The starting design is an 89-residue helical minibinder set against the Holliday junction branch migration subunit RuvA from the Parcubacteria group. All structures and binding effects described here are computed, not measured.

Target sequence: MIGHIEGKILRKEDRALLITTGGVGYIVFVTPSTVLASKTGGDASLFTHLSVKENALELYGFLLLEELAFFRLLIGISGIGPKSAQNILALADHKTLASAIRRGDSAYLTKVSGIGKKLSEKIVLELKEKVGDSGGSDDVSRAESEALLALEALGYAARDTRAVVQTIAKETARPTAQLIIRRALQTLGGN

Starting design: SEPERAVARIQRGVRRLIRNLGGDPAEQQRTLRALFRQLDRVADGGDDEAMLRAVKALQAIVIVVRDDEPDMAAEVLQRIHAAKLRTLR

Computed backbone of the complex, before any changes:
């Protein structure tokens, strides 16, 4: 079992990174977003899944542990292999996919992933009870973190956004990232 | 620089779209079309950091609308994916 890899990126490919560590080069399959975020000669730190096939050992890499966890849920479904599961995660983040699964929107999965109707329905059926069920303070912290990243991506300074986000989270019983962002934009102003 | 200005235009457009959700649908569609044209320009420009920043800005739309307006979320995701592939080719 190889659960993580850390090293230098020797080469970028369309859907893979060649990562050297300890004098050994590993080919790690990644999403286009991960390739885009990577620089040849730069550092990589990826959570990995080792796929063992009759004639191949393949590493699949993710920037976030939560992405790897969702990937593992997908490959547990009959008819979904590692390449297909990574392609699904290349098109949308796991929270967006989980939202569609919770609402039973198999047509959405077919539309964005190219997965057949029957397989999309199977994903919804098998994962509906397994996604998005997380009570407690960790969920609030994740909603705040997601909102902070989004607001910074929209050009706001981190210290300005942190104060506003904390205030909104205190005033709201179970805040989502959606609610925090929308209210924060009303408060922060600007262009 | 031109890449930074393109990212700033995308950021402003996304903020405007989110603030005006529930408003005039024609204005929303005009804003979305402008954002997608700007994303394509960034993708063609070859600046990987600007592209990453543009994608992150557009992903804020998805976070906000994925539960209530899934068709808009899907359109944004499809256009982001196409632009990422365009950058890699």
């Amino acid at each position: 079992m190889i659960g993580h890899i850390e090293g230098k990126i020797l080469r970028k490919e369309d859907r893979a990174l060649l990562i050297t560590t300890g004098g050994v080069g590993y080919i790690v399959f990644v999403t286009p977003s991960t390739v885009l975020a990577s620089k040849t000669g730069g550092d990589a730190s990826l959570f990995t899944h080792l796929s063992v096939k009759e004639n191949a050992l393949e590493l699949y890499g993710f920037l976030l542990l939560e992405e790897l966890a969702f990937f593992r849920l997908l490959i547990g479904i009959s008819g979904i292999g590692p390449k297909s599961a990574q392609n699904i995660l290349a098109l949308a983040d796991h929270k967006t996919l989980a939202s569609a699964i919770r609402r039973g929107d198999s047509a959405y999965l077919t539309k964005v992933s190219g997965i057949g109707k029957k397989l999309s329905e199977k994903i919804v059926l098998e994962l509906k009870e397994k996604v998005g069920d997380s009570g407690g303070s960790d969920d609030v912290s994740r909603a705040e973190s997601e909102a902070l990243l989004a607001l910074e991506a929209l050009g706001y300074a981190a210290r300005d956004t942190r104060a506003v986000v904390q205030t909104i989270a205190k005033e709201t019983a179970r805040p989502t990232a959606q609610l925090i962002i929308r209210r924060a934009l009303q408060t922060l102003g600007g262009n | 620089s031109e890449p930074e200005r393109a990212v700033a235009r995308i950021q402003r457009g996304v903020r405007r779209l989110i603030r005006n959700l529930g408003g005039d649908p024609a204005e929303q569609q005009r804003t979305l079309r402008a954002l997608f044209r700007q994303l394509d320009r960034v993708a063609d420009g070859g600046d990987d950091e600007a592209m990453l920043r543009a994608v992150k800005a557009l992903q804020a739309i998805v976070i906000v609308v994925r539960d209530d307006e899934p068709d808009m979320a899907a359109e944004v995701l499809q256009r982001i994916h196409a632009a990422k592939l365009r950058t890699l080719r």

Binder helix 1 lies across the target's Leu154, Tyr156 and Leu185. Helix 3 spans the target from Lys12 and Leu36 to Glu146 and Ile181, while helix 4 meets target Lys111, Leu91 and Pro32.

According to the model, Val14Thr with Leu77His likely enhances binding. In helix 4, Leu77 only grazes target Leu91 and Ala92, whereas histidine rests against Ala92 and Val112, and neighbouring Gln78 gains a hydrogen bond to the target's Lys111 backbone. Position 14 in helix 1 keeps its contact with target Leu154. A closer fit of helix 4 may explain the gain, although neither mutation is tested alone. Both are carried forward.

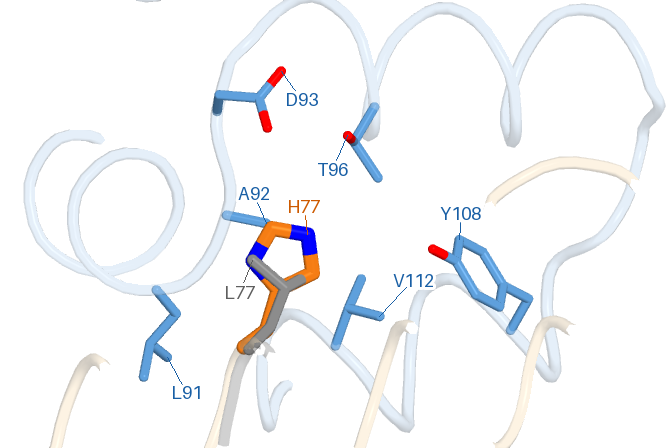
Leu77His, with the old side chain gray, the new one orange and target residues including Leu91, Ala92 and Val112 blue. Each close-up shows one of several predicted models, with close polar atoms joined by dashes; the description keeps to bonds found in a majority of the models.

For the Arg19Phe and Asp71Gln variant, predicted binding deteriorates sharply. Arg19 in helix 1 hydrogen-bonds to target Tyr156 and the backbone of Leu185, Gly189 and Gly190; phenylalanine merely leans on Gln186 and Gly190. In helix 4, neutral Gln71 gives up the salt bridge to target Lys111. Either polar loss could be responsible, and the pair is discarded.

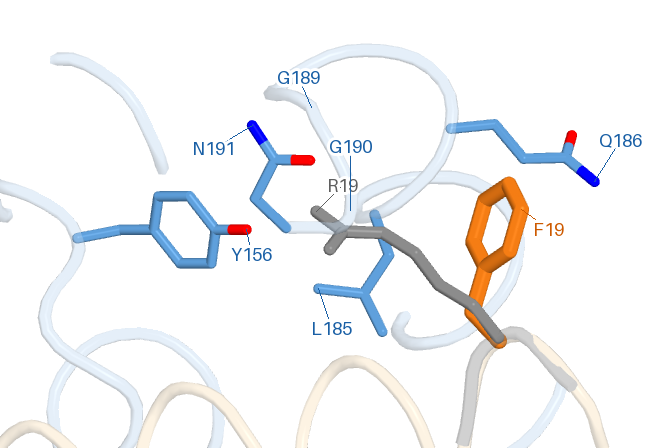
Arg19Phe beside target Tyr156, Leu185, Gln186 and Gly190.

The combination of Val62Tyr and Asp68Val is predicted to underperform the best design so far. In helix 3, the larger Tyr62 reaches target Thr96 and Tyr108, but Val68 cannot keep the hydrogen bond to target Gln178. Binder Asp67 also loses its bond to target Ser99, so the polar losses may outweigh the added packing.

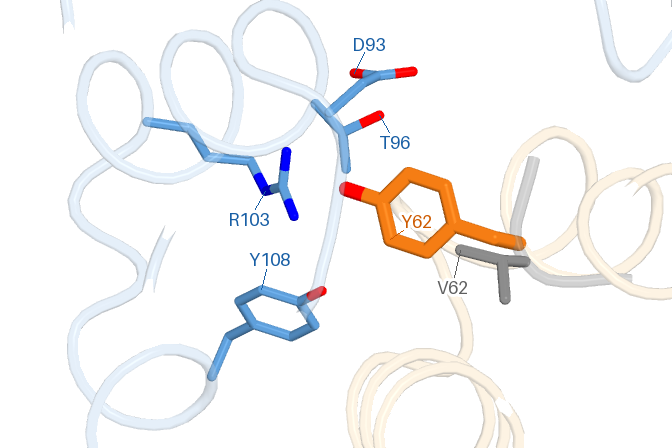
Val62Tyr near target Thr96 and Tyr108.

Should Arg15Ile, Met51Ala and Lys56His be adopted, the target is expected to be held more weakly. Ile15 retains the arginine's packing but not its hydrogen bonds to the target backbone at Leu154 and Asn191. In helix 3, Ala51 falls short of target Leu36, and position 56 remains marginal. The binder also shifts and loses polar contacts elsewhere, leaving no single cause.

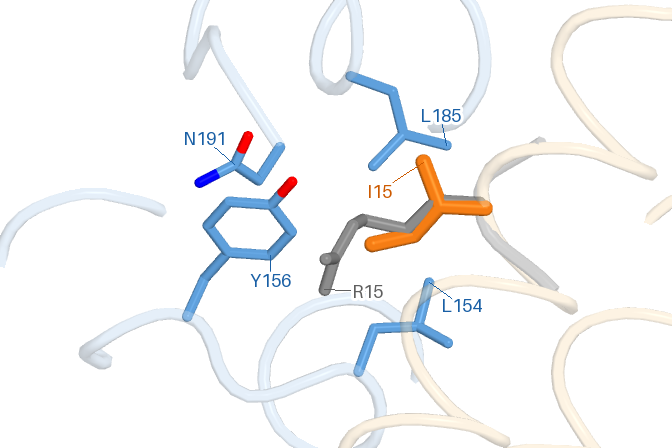
Arg15Ile near target Leu154, Tyr156, Leu185 and Asn191, with the old binder overlaid on the new pose.

Against the best design so far, Gln59Asn is about equivalent in predicted binding. Either amide at this helix 3 site only brushes target Asp93, which suggests a peripheral position. A few packing contacts lapse elsewhere, and Gln59 stays.

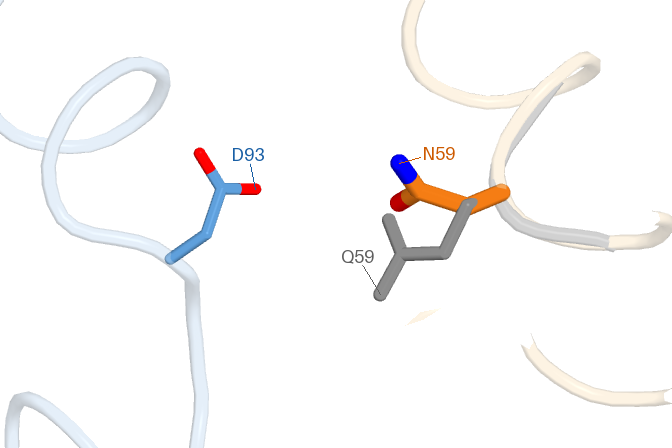
Gln59Asn beside target Asp93.

The model indicates that Ile18Val with Gln78Arg likely diminishes binding greatly. The smaller Val18 in helix 1 still meets target Leu185, but Arg78 loses the glutamine's hydrogen bond to the target's Lys111 backbone and finds no lasting partner. The binder moves, and helix 3 loses contacts with target Lys12, Leu36 and Ala37, which may account for the size of the drop.

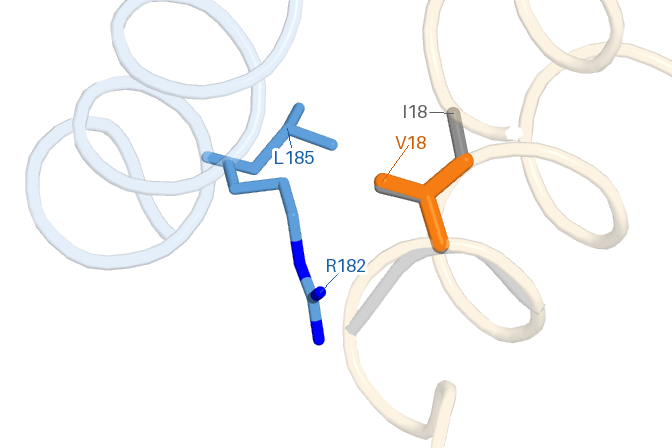
Ile18Val near target Arg182 and Leu185, with the old binder overlaid on the new pose.

For the Arg12Asn and Leu88Asn variant, modelled binding deteriorates. Leu88, at the end of helix 4, nestles among target Asp14, Pro32, Val35 and Leu36, a largely nonpolar patch that asparagine fails to engage. Asn12 in helix 1 also draws back from target Asn191. Lost hydrophobic packing is a plausible cause.

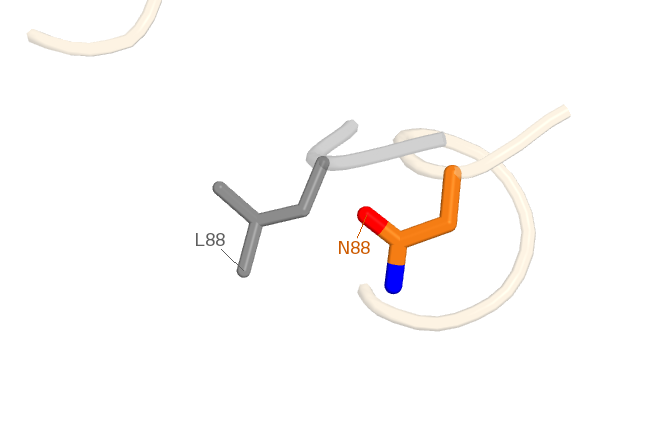
Leu88Asn, with the old binder overlaid on the new pose and no target residue near enough to draw.

Lys84Ile is predicted to outperform the best design so far. The lysine in helix 4 touches target Ser33 and Leu36 and hydrogen-bonds to the serine; isoleucine gives up that bond but adds Pro32. A branched nonpolar side chain appears to suit this patch better than a charged one. Binder Arg66 also gains a salt bridge to target Asp93, and the mutation is kept.

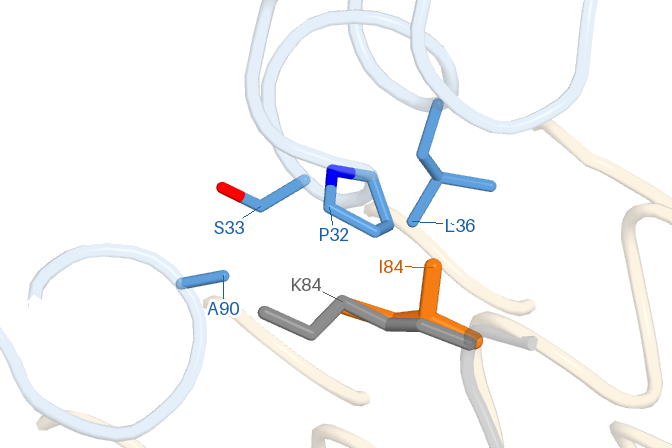
Lys84Ile among target Pro32, Ser33 and Leu36.

If Arg15Leu and Leu88Val are adopted, the predicted hold on the target becomes much weaker. Leu15 still lies against target Leu154, Tyr156 and Leu185, but its side chain cannot donate the arginine's hydrogen bonds. The shorter Val88 loses target Pro32. Both positions have featured in earlier setbacks, though never in isolation.

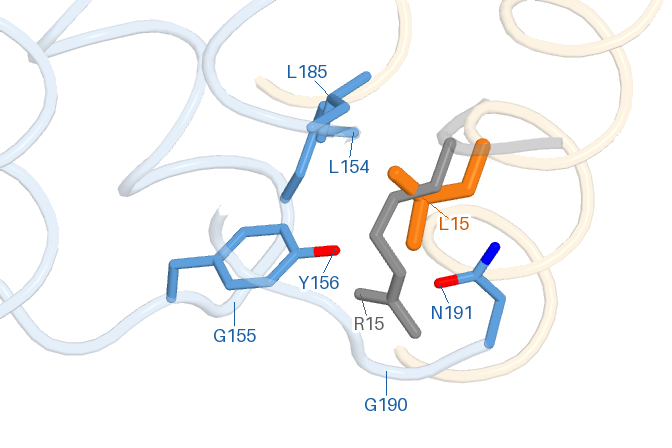
Arg15Leu near target Leu154, Tyr156, Leu185 and Asn191.

Compared with the best design so far, Leu21Asp is computed to bind about equally well. This loop residue keeps its contact with target Arg182 and adds a salt bridge to it, while binder Arg66 loses its bridge to target Asp93. The changes may offset each other, and Leu21 stays.

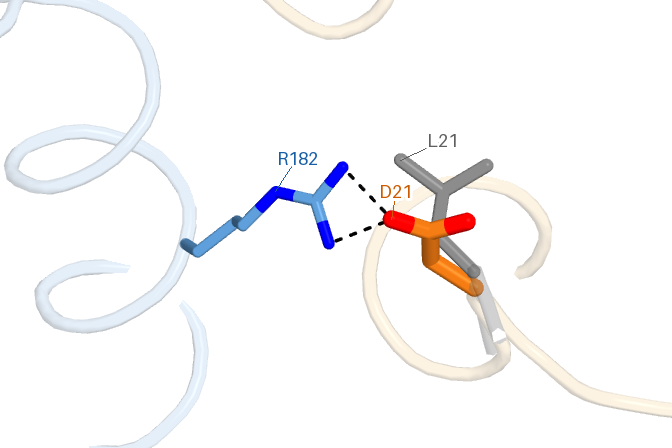
Leu21Asp beside target Arg182.

Judging from the model, Leu85Trp likely reduces binding substantially. Leu85 in helix 4 touches target Pro32, and tryptophan extends to the target's Asp14 and Arg15 as well. Only the contact between binder Arg66 and target Lys95 disappears, so the contacts do not explain so large a decline.

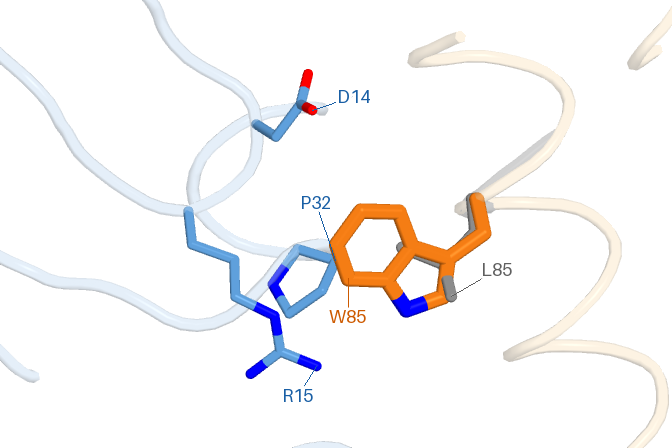
Leu85Trp near target Asp14, Arg15 and Pro32.

For the Met51Leu variant, computed binding weakens. Both side chains meet target Leu36, but binder Leu88 loses that partner, Asp48 loses its salt bridge to target Lys12, and His77 trades a hydrogen bond to target Asp93 for simple contact. Flexible, unbranched methionine may let the surrounding interface settle better.

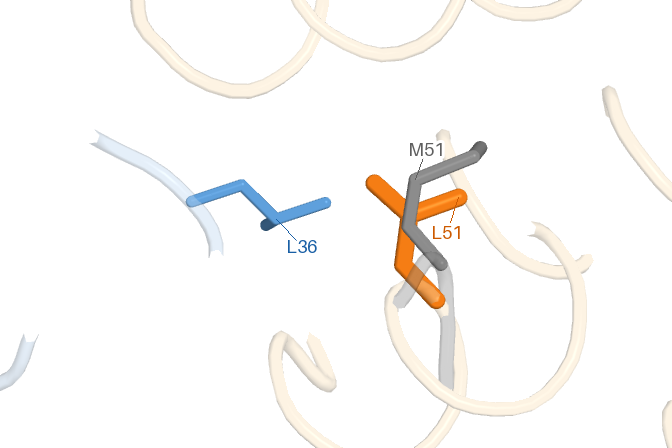
Met51Leu beside target Leu36.

Together, Thr14Ala, Glu49Asp and Ala74Phe are predicted to surpass the best design so far. In helix 4, Phe74 keeps the alanine's contacts with target Tyr108 and Lys111 and also reaches Val112. Asp49 in helix 3 preserves a salt bridge to target Lys39, while Ala14 nearly lets go of target Leu154. The ring may fill spare nonpolar space, but its share of the gain is unresolved. All three are carried forward.

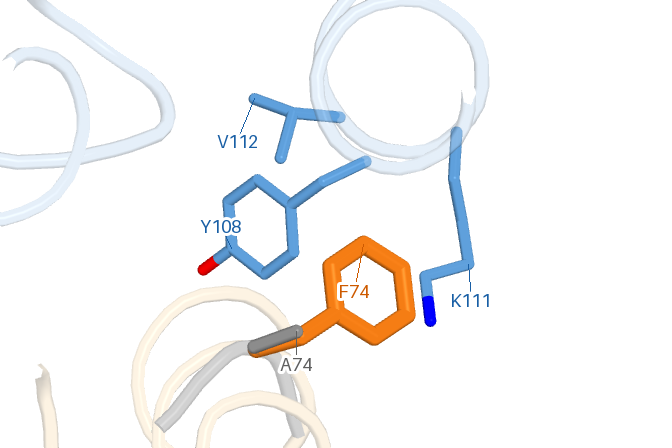
Ala74Phe among target Tyr108, Lys111 and Val112.

Should Gln11Met and Arg12Thr be adopted, the target is expected to be held about as tightly. In helix 1, Met11 stays against target Leu154 but loses the hydrogen bond to the Ala153 backbone, and Thr12 scarcely reaches target Asn191. These interactions seem dispensable or compensated. The pair is not kept.

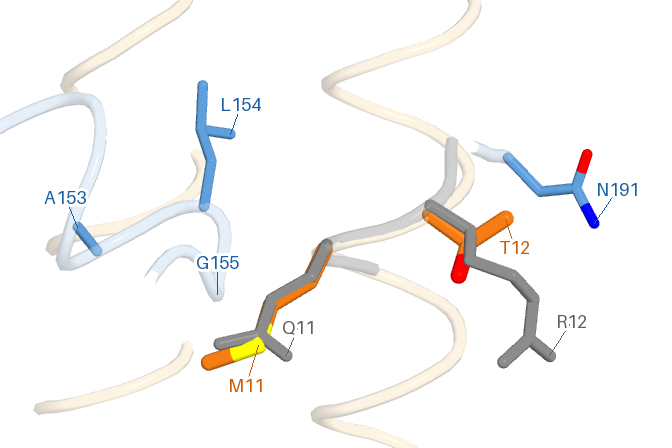
Gln11Met and Arg12Thr near target Ala153, Leu154 and Asn191.

Relative to the best design so far, Arg66Met is weaker in predicted binding. Arg66 in helix 3 forms salt bridges with target Asp93 and Glu146, despite the like charge of Lys95 nearby. Methionine keeps the packing against target Lys95 and Thr96 and gains a backbone hydrogen bond to Arg103, which apparently does not repay the lost bridges.

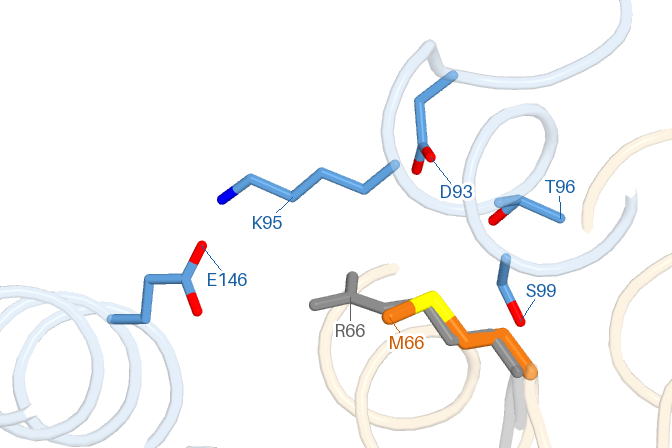
Arg66Met among target Asp93, Lys95, Thr96 and Glu146.

By the model's account, Ile18Pro with Asp68Lys likely diminishes binding. Pro18 still touches target Leu185, and Lys68 loses an already faint contact with target Gln178. These small differences explain little, though proline lacks a backbone amide hydrogen and may disturb helix 1.

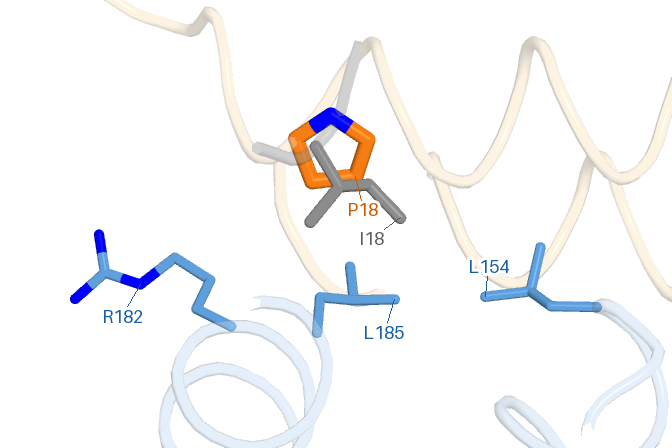
Ile18Pro near target Leu154, Arg182 and Leu185.

The best design overall carries Val14Ala, Glu49Asp, Ala74Phe, Leu77His and Lys84Ile. It is predicted to bind far better than the starting design, with a confidently modelled interface.

Final design: SEPERAVARIQRGARRLIRNLGGDPAEQQRTLRALFRQLDRVADGGDDDAMLRAVKALQAIVIVVRDDEPDMAFEVHQRIHAAILRTLR

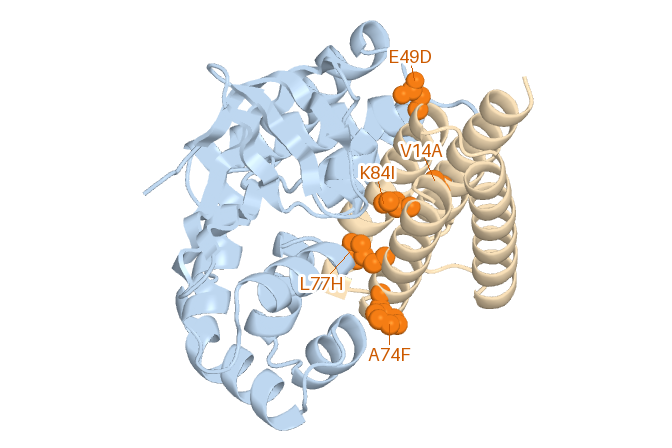
The final complex, with the target pale blue, the binder pale orange and side chains that differ from the start as orange spheres.

Against this target, the predictions favor well-fitted packing along helix 4: isoleucine at 84 and leucine at 85 and 88 around the target's Pro32 and Leu36 patch, phenylalanine at 74 against target Tyr108 and Val112, and histidine at 77 beside target Ala92 and Asp93. Among the gains, only Lys84Ile is isolated. In helix 3, they favor methionine at 51 on target Leu36 and arginine at 66 between target Asp93 and Glu146. Combined mutations further suggest keeping Arg15 and Arg19 as hydrogen-bond donors to the target backbone, Ile18 on target Leu185, Asp71 opposite target Lys111, and Asp68 and Gln78 unchanged.

The predictions argue against exchanging those arginines for nonpolar residues, shortening the side chain at 88, placing tryptophan at 85 or introducing proline at 18. Positions 11, 12, 21 and 59 each tolerate a substitution without predicted benefit.